Substitutions in a minibinder against ribosomal protein bL25

The target is the large ribosomal subunit protein bL25 (an L25 domain-containing protein), or possibly one domain of it.

Target sequence: MSTKIAAELRSDFGKGAARQARRDEKIPAVIYGQGSEPVHVLLPARETTLAIRGQAAAELILDIEGTERKVVVKDIQRDPLKQIVEHLDLLVAA

Starting binder sequence: SAAQRRAVEYAHSVHSLLMRLDAADAPTPAMRAEARRLMREIGRRLRPRVARRLRRILRDAMRRVLSAGPDDDPSDEIHALARRANDVAREVLQ

All structures and binding effects described here are computed and would need to be confirmed by experiment.

The first variant carries A24S, at a binder loop position where alanine only grazes target K15. The modelled interaction gets stronger, and this variant becomes the running best. Serine has the same marginal contact with K15, so the contacts do not explain the gain, although a small polar side chain may suit the loop.

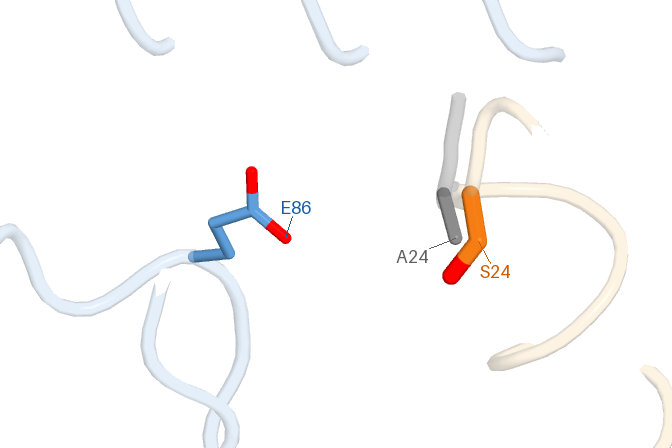
A24S is shown near target E86, with the old side chain in gray, the new one in orange and the target in blue. Each close-up shows one of several predicted models, with close polar atoms joined by dashes; the text follows the consensus of the predictions, so the two can differ.

H12R replaces a histidine in binder helix 1 that rests against target Y32 and P38 and hydrogen bonds to the backbone of target S36. The result is a much stronger modelled interaction, and H12R joins A24S in the running best. Arginine retains only the Y32 contact, but the binder shifts on the target. Binder E9 gains a salt bridge to target K74, and binder H15 trades its hydrogen bond to target H40 for packing and a hydrogen bond with Y32. Binder S16 stops packing against Y32, and binder M19 leaves target F13. The benefit probably comes from this resettling more than from the arginine's own contacts.

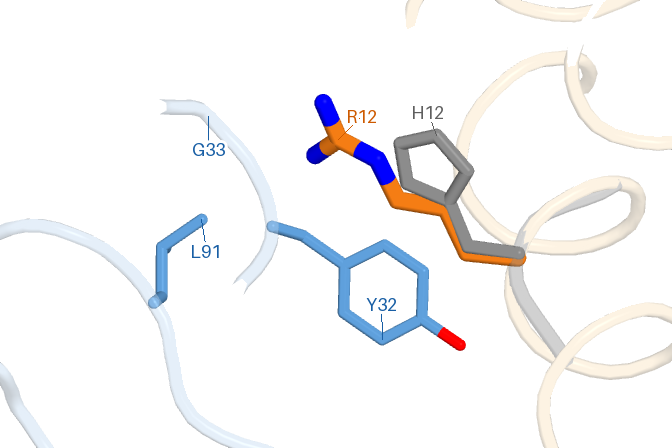
H12R is shown with target Y32, G33 and L91, with the old binder laid onto the new pose.

Binder D22, late in helix 1, hydrogen bonds to the backbone of target G14 and shares a backbone hydrogen bond with target K15. With D22Y, the modelled interaction gets weaker. Tyrosine lies against target F13 and G14 without either bond, and the links from binder E9 to target K74 and from binder A23 to target R22 also disappear. Aromatic packing seems a poor exchange for these polar contacts.

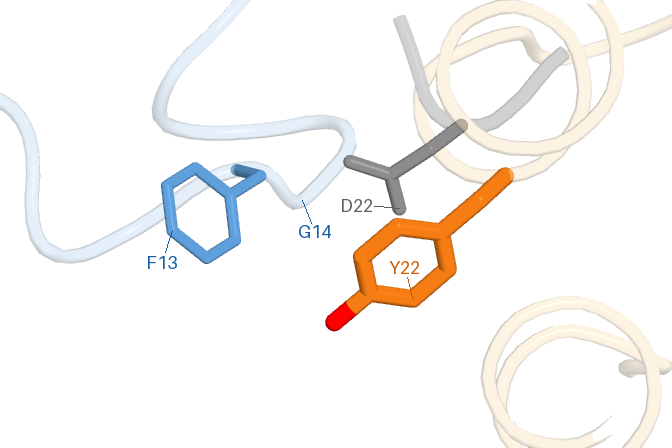
D22Y is shown beside target F13 and G14.

A23V enlarges the next binder residue, an alanine whose backbone hydrogen bonds to target R22. The modelled interaction is essentially unchanged, so the running best keeps alanine. Valine preserves the bond and reaches target A18, P28 and H87, but the salt bridge from binder E9 to target K74 is lost, which may offset the added packing.

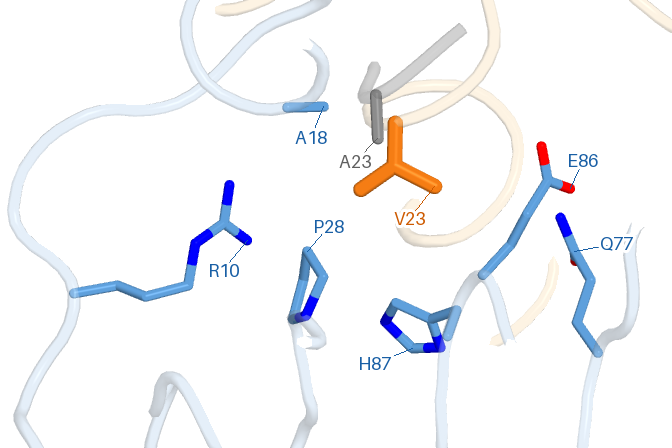
A23V is shown among target R10, A18, P28, Q77, E86 and H87.

In binder helix 4, S75Y replaces a serine that hydrogen bonds to the backbone of target G14. This weakens the modelled interaction and is not kept. The ring settles against target F13 and G14, and the hydrogen bond is gone. Glycine leaves its backbone accessible, so this target loop plausibly prefers a small polar partner.

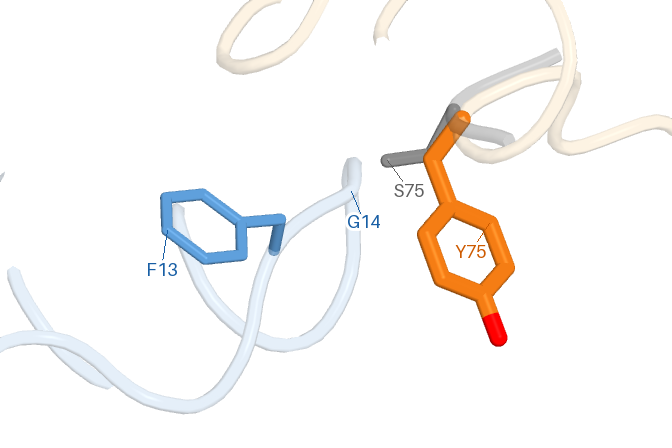
S75Y is shown beside target F13 and G14.

D72E lengthens a binder loop residue whose backbone hydrogen bonds to target K15. No appreciable change in the modelled interaction follows, and aspartate stays. Glutamate keeps both the charge and the bond, as is reasonable for a contact made by the main chain.

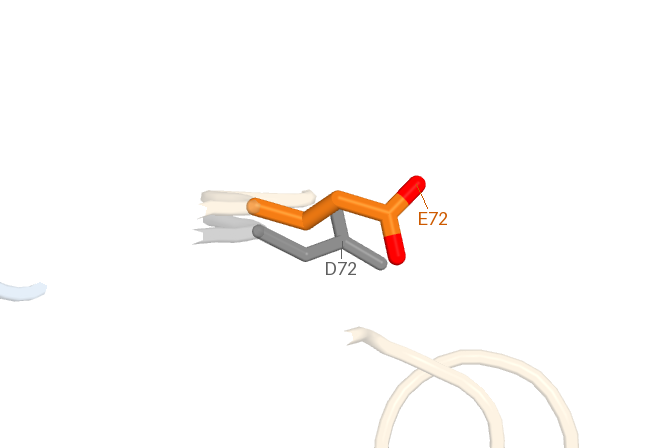
D72E is shown with no target residue near enough to draw.

R20A shortens an arginine in binder helix 1 that lies against target Q77 and H87. The modelled interaction becomes far weaker, and the substitution is dropped. The variant cannot be placed reliably on the target, so its contacts are unknown. Arginine may supply both reach and a useful positive charge, given that it forms salt bridges with target D75 and D89 in the starting design.

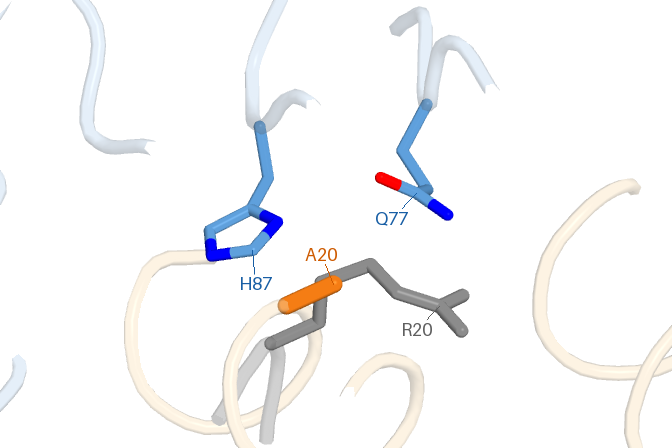
R20A is shown with target Q77 and H87.

S24H changes the binder loop serine that lightly brushes target K15. Here the modelled interaction gets weaker, and serine is retained. Histidine makes only glancing contact with target K15 and E86, which offers no clear explanation. The loop may accommodate a small hydroxyl group better than either a methyl group or a ring.

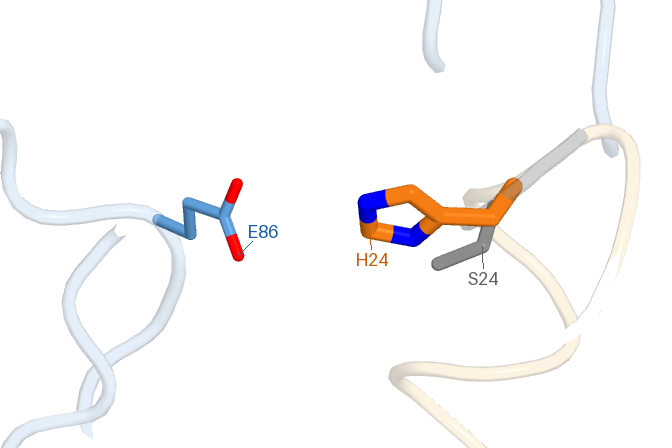
S24H is shown near target E86.

R90L removes the charge from a residue in binder helix 4 that forms a salt bridge with target E37. The modelled interaction holds about level, and the running best stands. Leucine instead touches target G35 and S36, while binder M19 moves from target V30 to F13. Either the new packing compensates or the salt bridge contributes little.

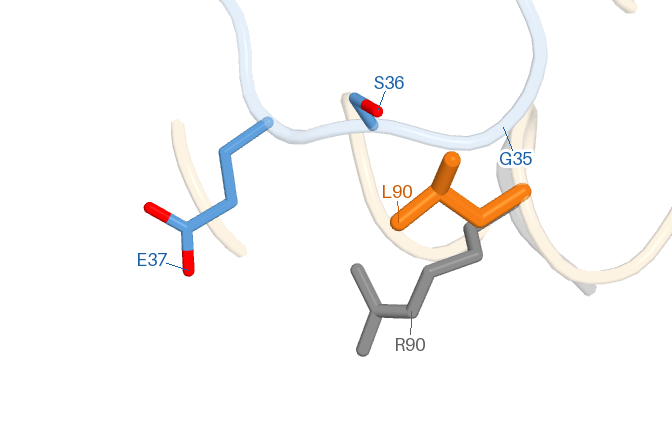
R90L is shown with target G35, S36 and E37.

A23W puts a large aromatic side chain in place of the binder alanine whose backbone bonds to target R22. The modelled interaction strengthens, and A23W is carried forward with H12R and A24S. Tryptophan keeps that bond and nestles among target R10, A18, A21, R22, P28 and L42. Binder D25 gains a salt bridge to R22 but loses its backbone bond to target K15, and binder D22 loses its bond to target G14. The broad indole ring probably covers a patch of nonpolar side chains and arginine stems that alanine and valine are too small to span.

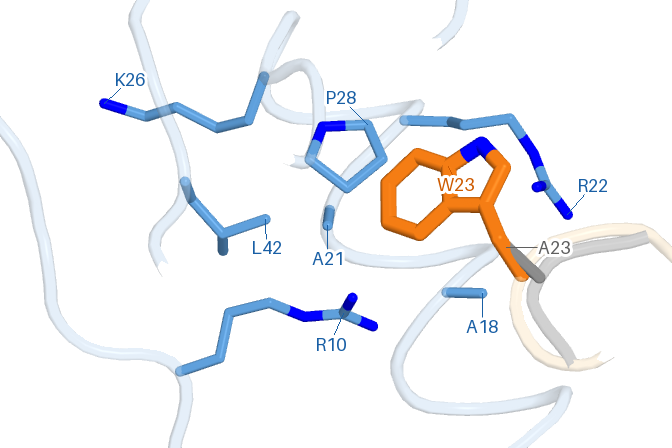
A23W is shown among target R10, A18, A21, R22, K26, P28 and L42.

D25E extends the binder loop aspartate that now pairs with target R19 and R22. The variant has about the same modelled interaction as the running best and is not adopted. Glutamate pairs only with R19, suggesting that the bridge to R22 is dispensable.

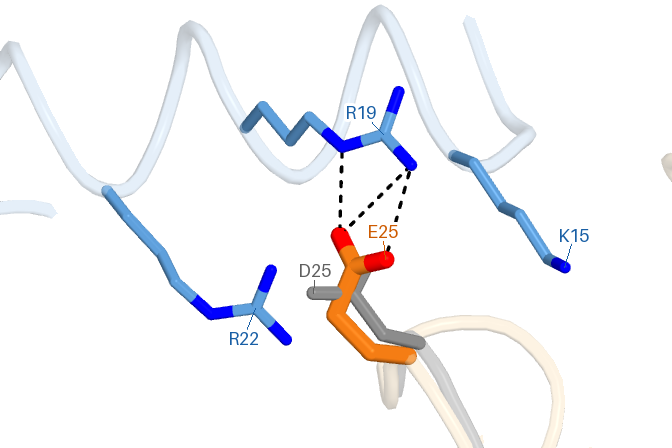
D25E is shown with target K15, R19 and R22.

D72E is next made in the tryptophan-containing binder, where the backbone of D72 still bonds to target K15. Again the modelled interaction scarcely moves, and aspartate remains. The bond persists with glutamate, consistent with little dependence on side-chain length.

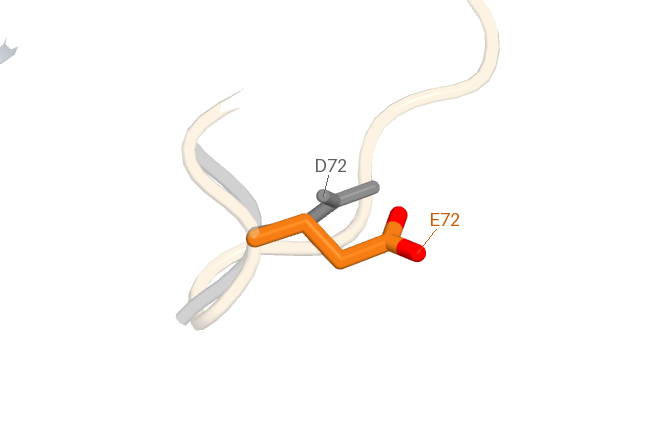
D72E is shown without target residues, as none is close enough.

Binder P70, in the same loop, is at the edge of contact with target K15. P70Q leaves the modelled interaction much as it was and is set aside. Glutamine engages K15 no more closely, and the rigidity of proline appears unnecessary here.

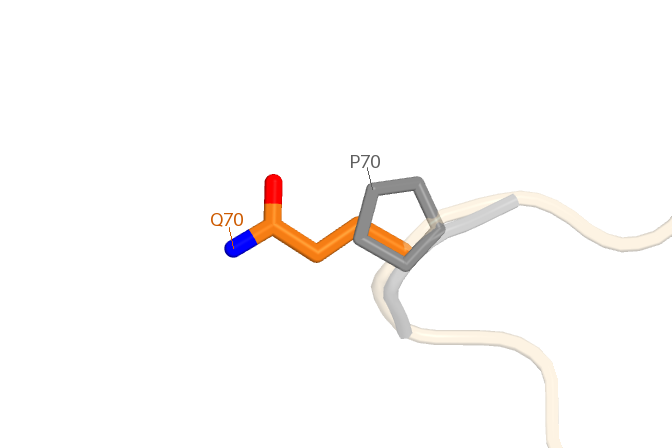
P70Q is shown with no target residue in drawing range.

R20E reverses the charge of the binder arginine that rests on target Q77 and H87. The modelled interaction weakens sharply, so arginine stays. No dependable binding arrangement emerges for this variant. Glutamate might be repelled by target D75 and D89, but the loss with neutral alanine suggests that removing arginine is damaging in itself.

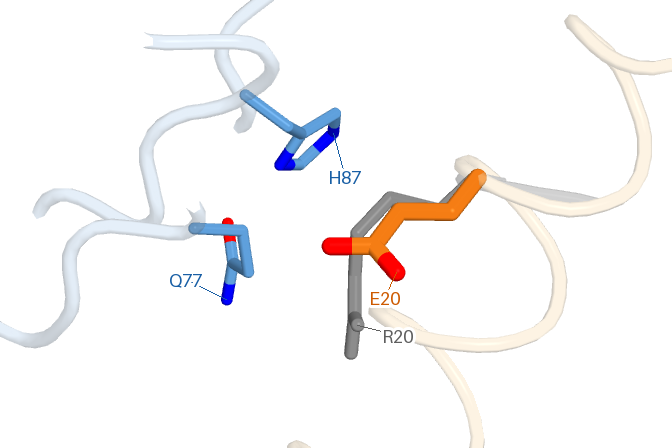
R20E is shown with target Q77 and H87, with the variant laid onto the earlier design's pose.

P74Y replaces another binder loop proline that just skims target K15. The modelled interaction is neither clearly stronger nor weaker, and proline is kept. Tyrosine packs against K15 and binder D25 regains its backbone bond to that residue, but binder D72 and D73 lose their bonds to it, and D73 also leaves target G14. These gains and losses may cancel.

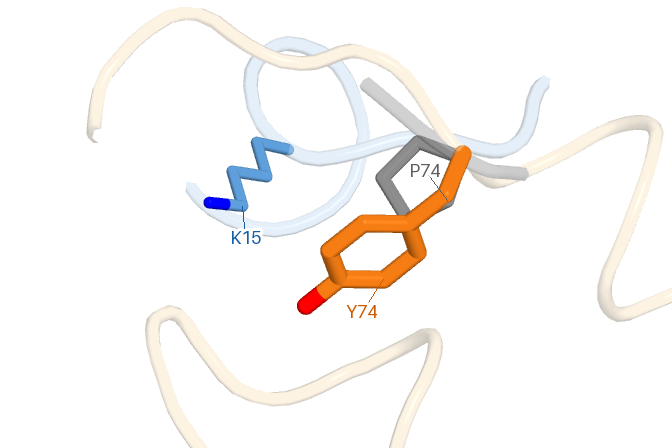
P74Y is shown beside target K15.

G69R adds a long, charged side chain to a binder loop position with only faint contact to target K15. It has no evident effect on the modelled interaction and is not carried forward. Arginine remains just as peripheral, which probably accounts for the tolerance.

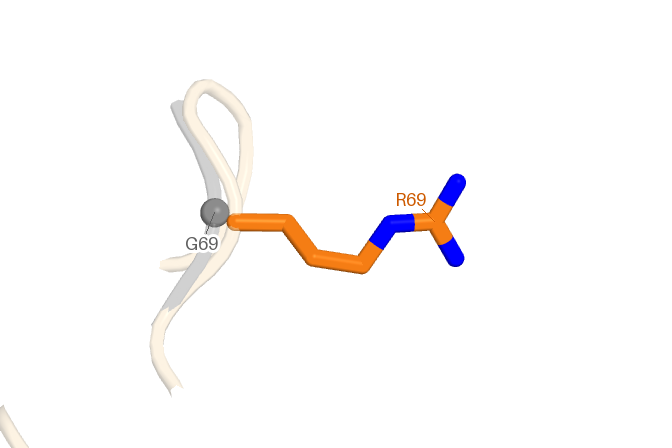
G69R is shown with no target residue close enough to include.

In binder helix 1, S16P replaces a serine that hydrogen bonds to target D89 and, through its backbone, to target Y32. A far weaker modelled interaction results, and the running best is unchanged. The position of this variant on the target is too uncertain to assign contacts. Proline lacks both the hydroxyl and the backbone amide hydrogen, so it probably removes polar bonding while distorting the main binding helix.

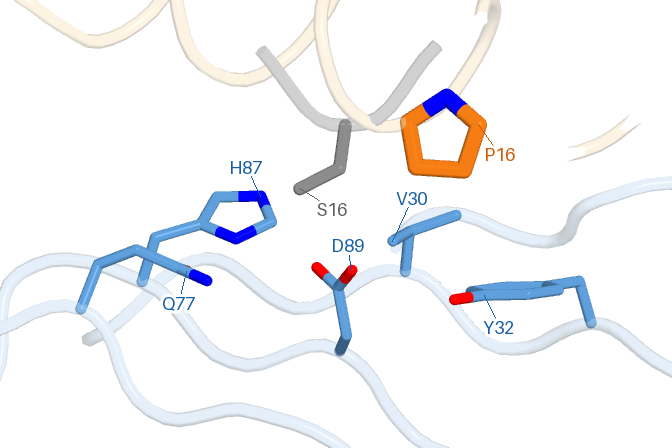
S16P is shown among target V30, Y32, Q77, H87 and D89.

H15M alters the histidine in binder helix 1 that hydrogen bonds to target Y32 and sits against both Y32 and target P38. The modelled interaction gets much weaker, and histidine is retained. Methionine touches the same residues but makes no hydrogen bond. Binder S16 also loses its backbone bond to Y32 while gaining a bond to target Q77, and binder M19 shifts from target V30 to F13. Packing alone appears unable to replace the polar network around Y32.

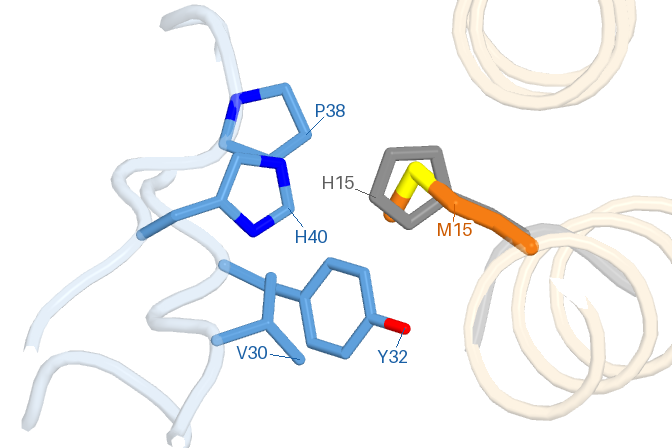
H15M is shown with target V30, Y32, P38 and H40.

R90E reverses the charge of the binder arginine paired with target E37. The modelled interaction stays about the same, and the substitution is not taken up. Glutamate gives up the salt bridge and rests against target S36. Together with the leucine result, this suggests that the charge at this position matters little.

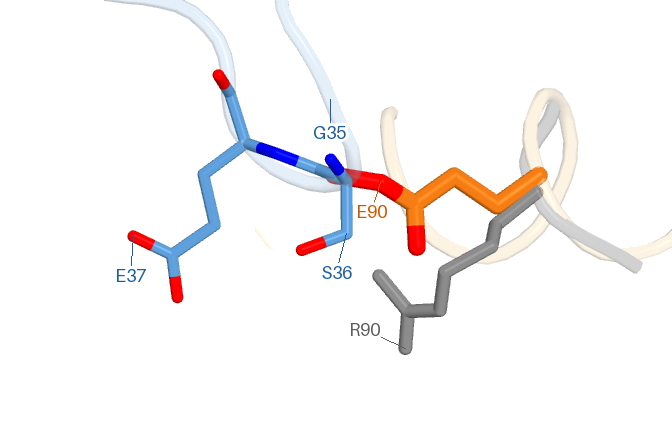
R90E is shown with target G35, S36 and E37.

The best design overall combines H12R, W23 from A23W, and A24S. Its interface is predicted with confidence, and its modelled interaction is much stronger than that of the starting binder.

Final binder sequence: SAAQRRAVEYARSVHSLLMRLDWSDAPTPAMRAEARRLMREIGRRLRPRVARRLRRILRDAMRRVLSAGPDDDPSDEIHALARRANDVAREVLQ

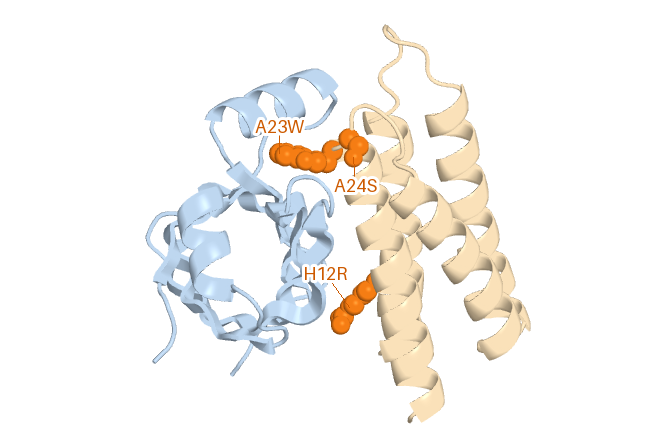
The final complex is shown with the target in pale blue, the binder in pale orange and the side chains that differ from the start as orange spheres.

For this target, the predictions favor an interface carried mainly by binder helix 1. They favor arginine at position 12 against target Y32, histidine at 15 to both pack and hydrogen bond with that tyrosine, and a residue compatible with the helix at 16, where serine bonds to target D89. Position 20 does best with a long, positive arginine against target Q77 and H87, and position 23 with a large aromatic ring on the patch around target A18, P28 and L42. A small polar serine is preferred at 24, for reasons the contacts leave open. Binder M19, H79 and N86 add packing, but their importance is untested.

The predictions argue against proline at binder position 16, alanine or an acid at 20, a bulky ring at 24, and trading hydrogen bonds for packing, whether at 15 or with tyrosine at 22 and 75 beside target G14. Binder positions 25, 69, 70, 72, 74 and 90 tolerate the substitutions tried but show no predicted gain from them.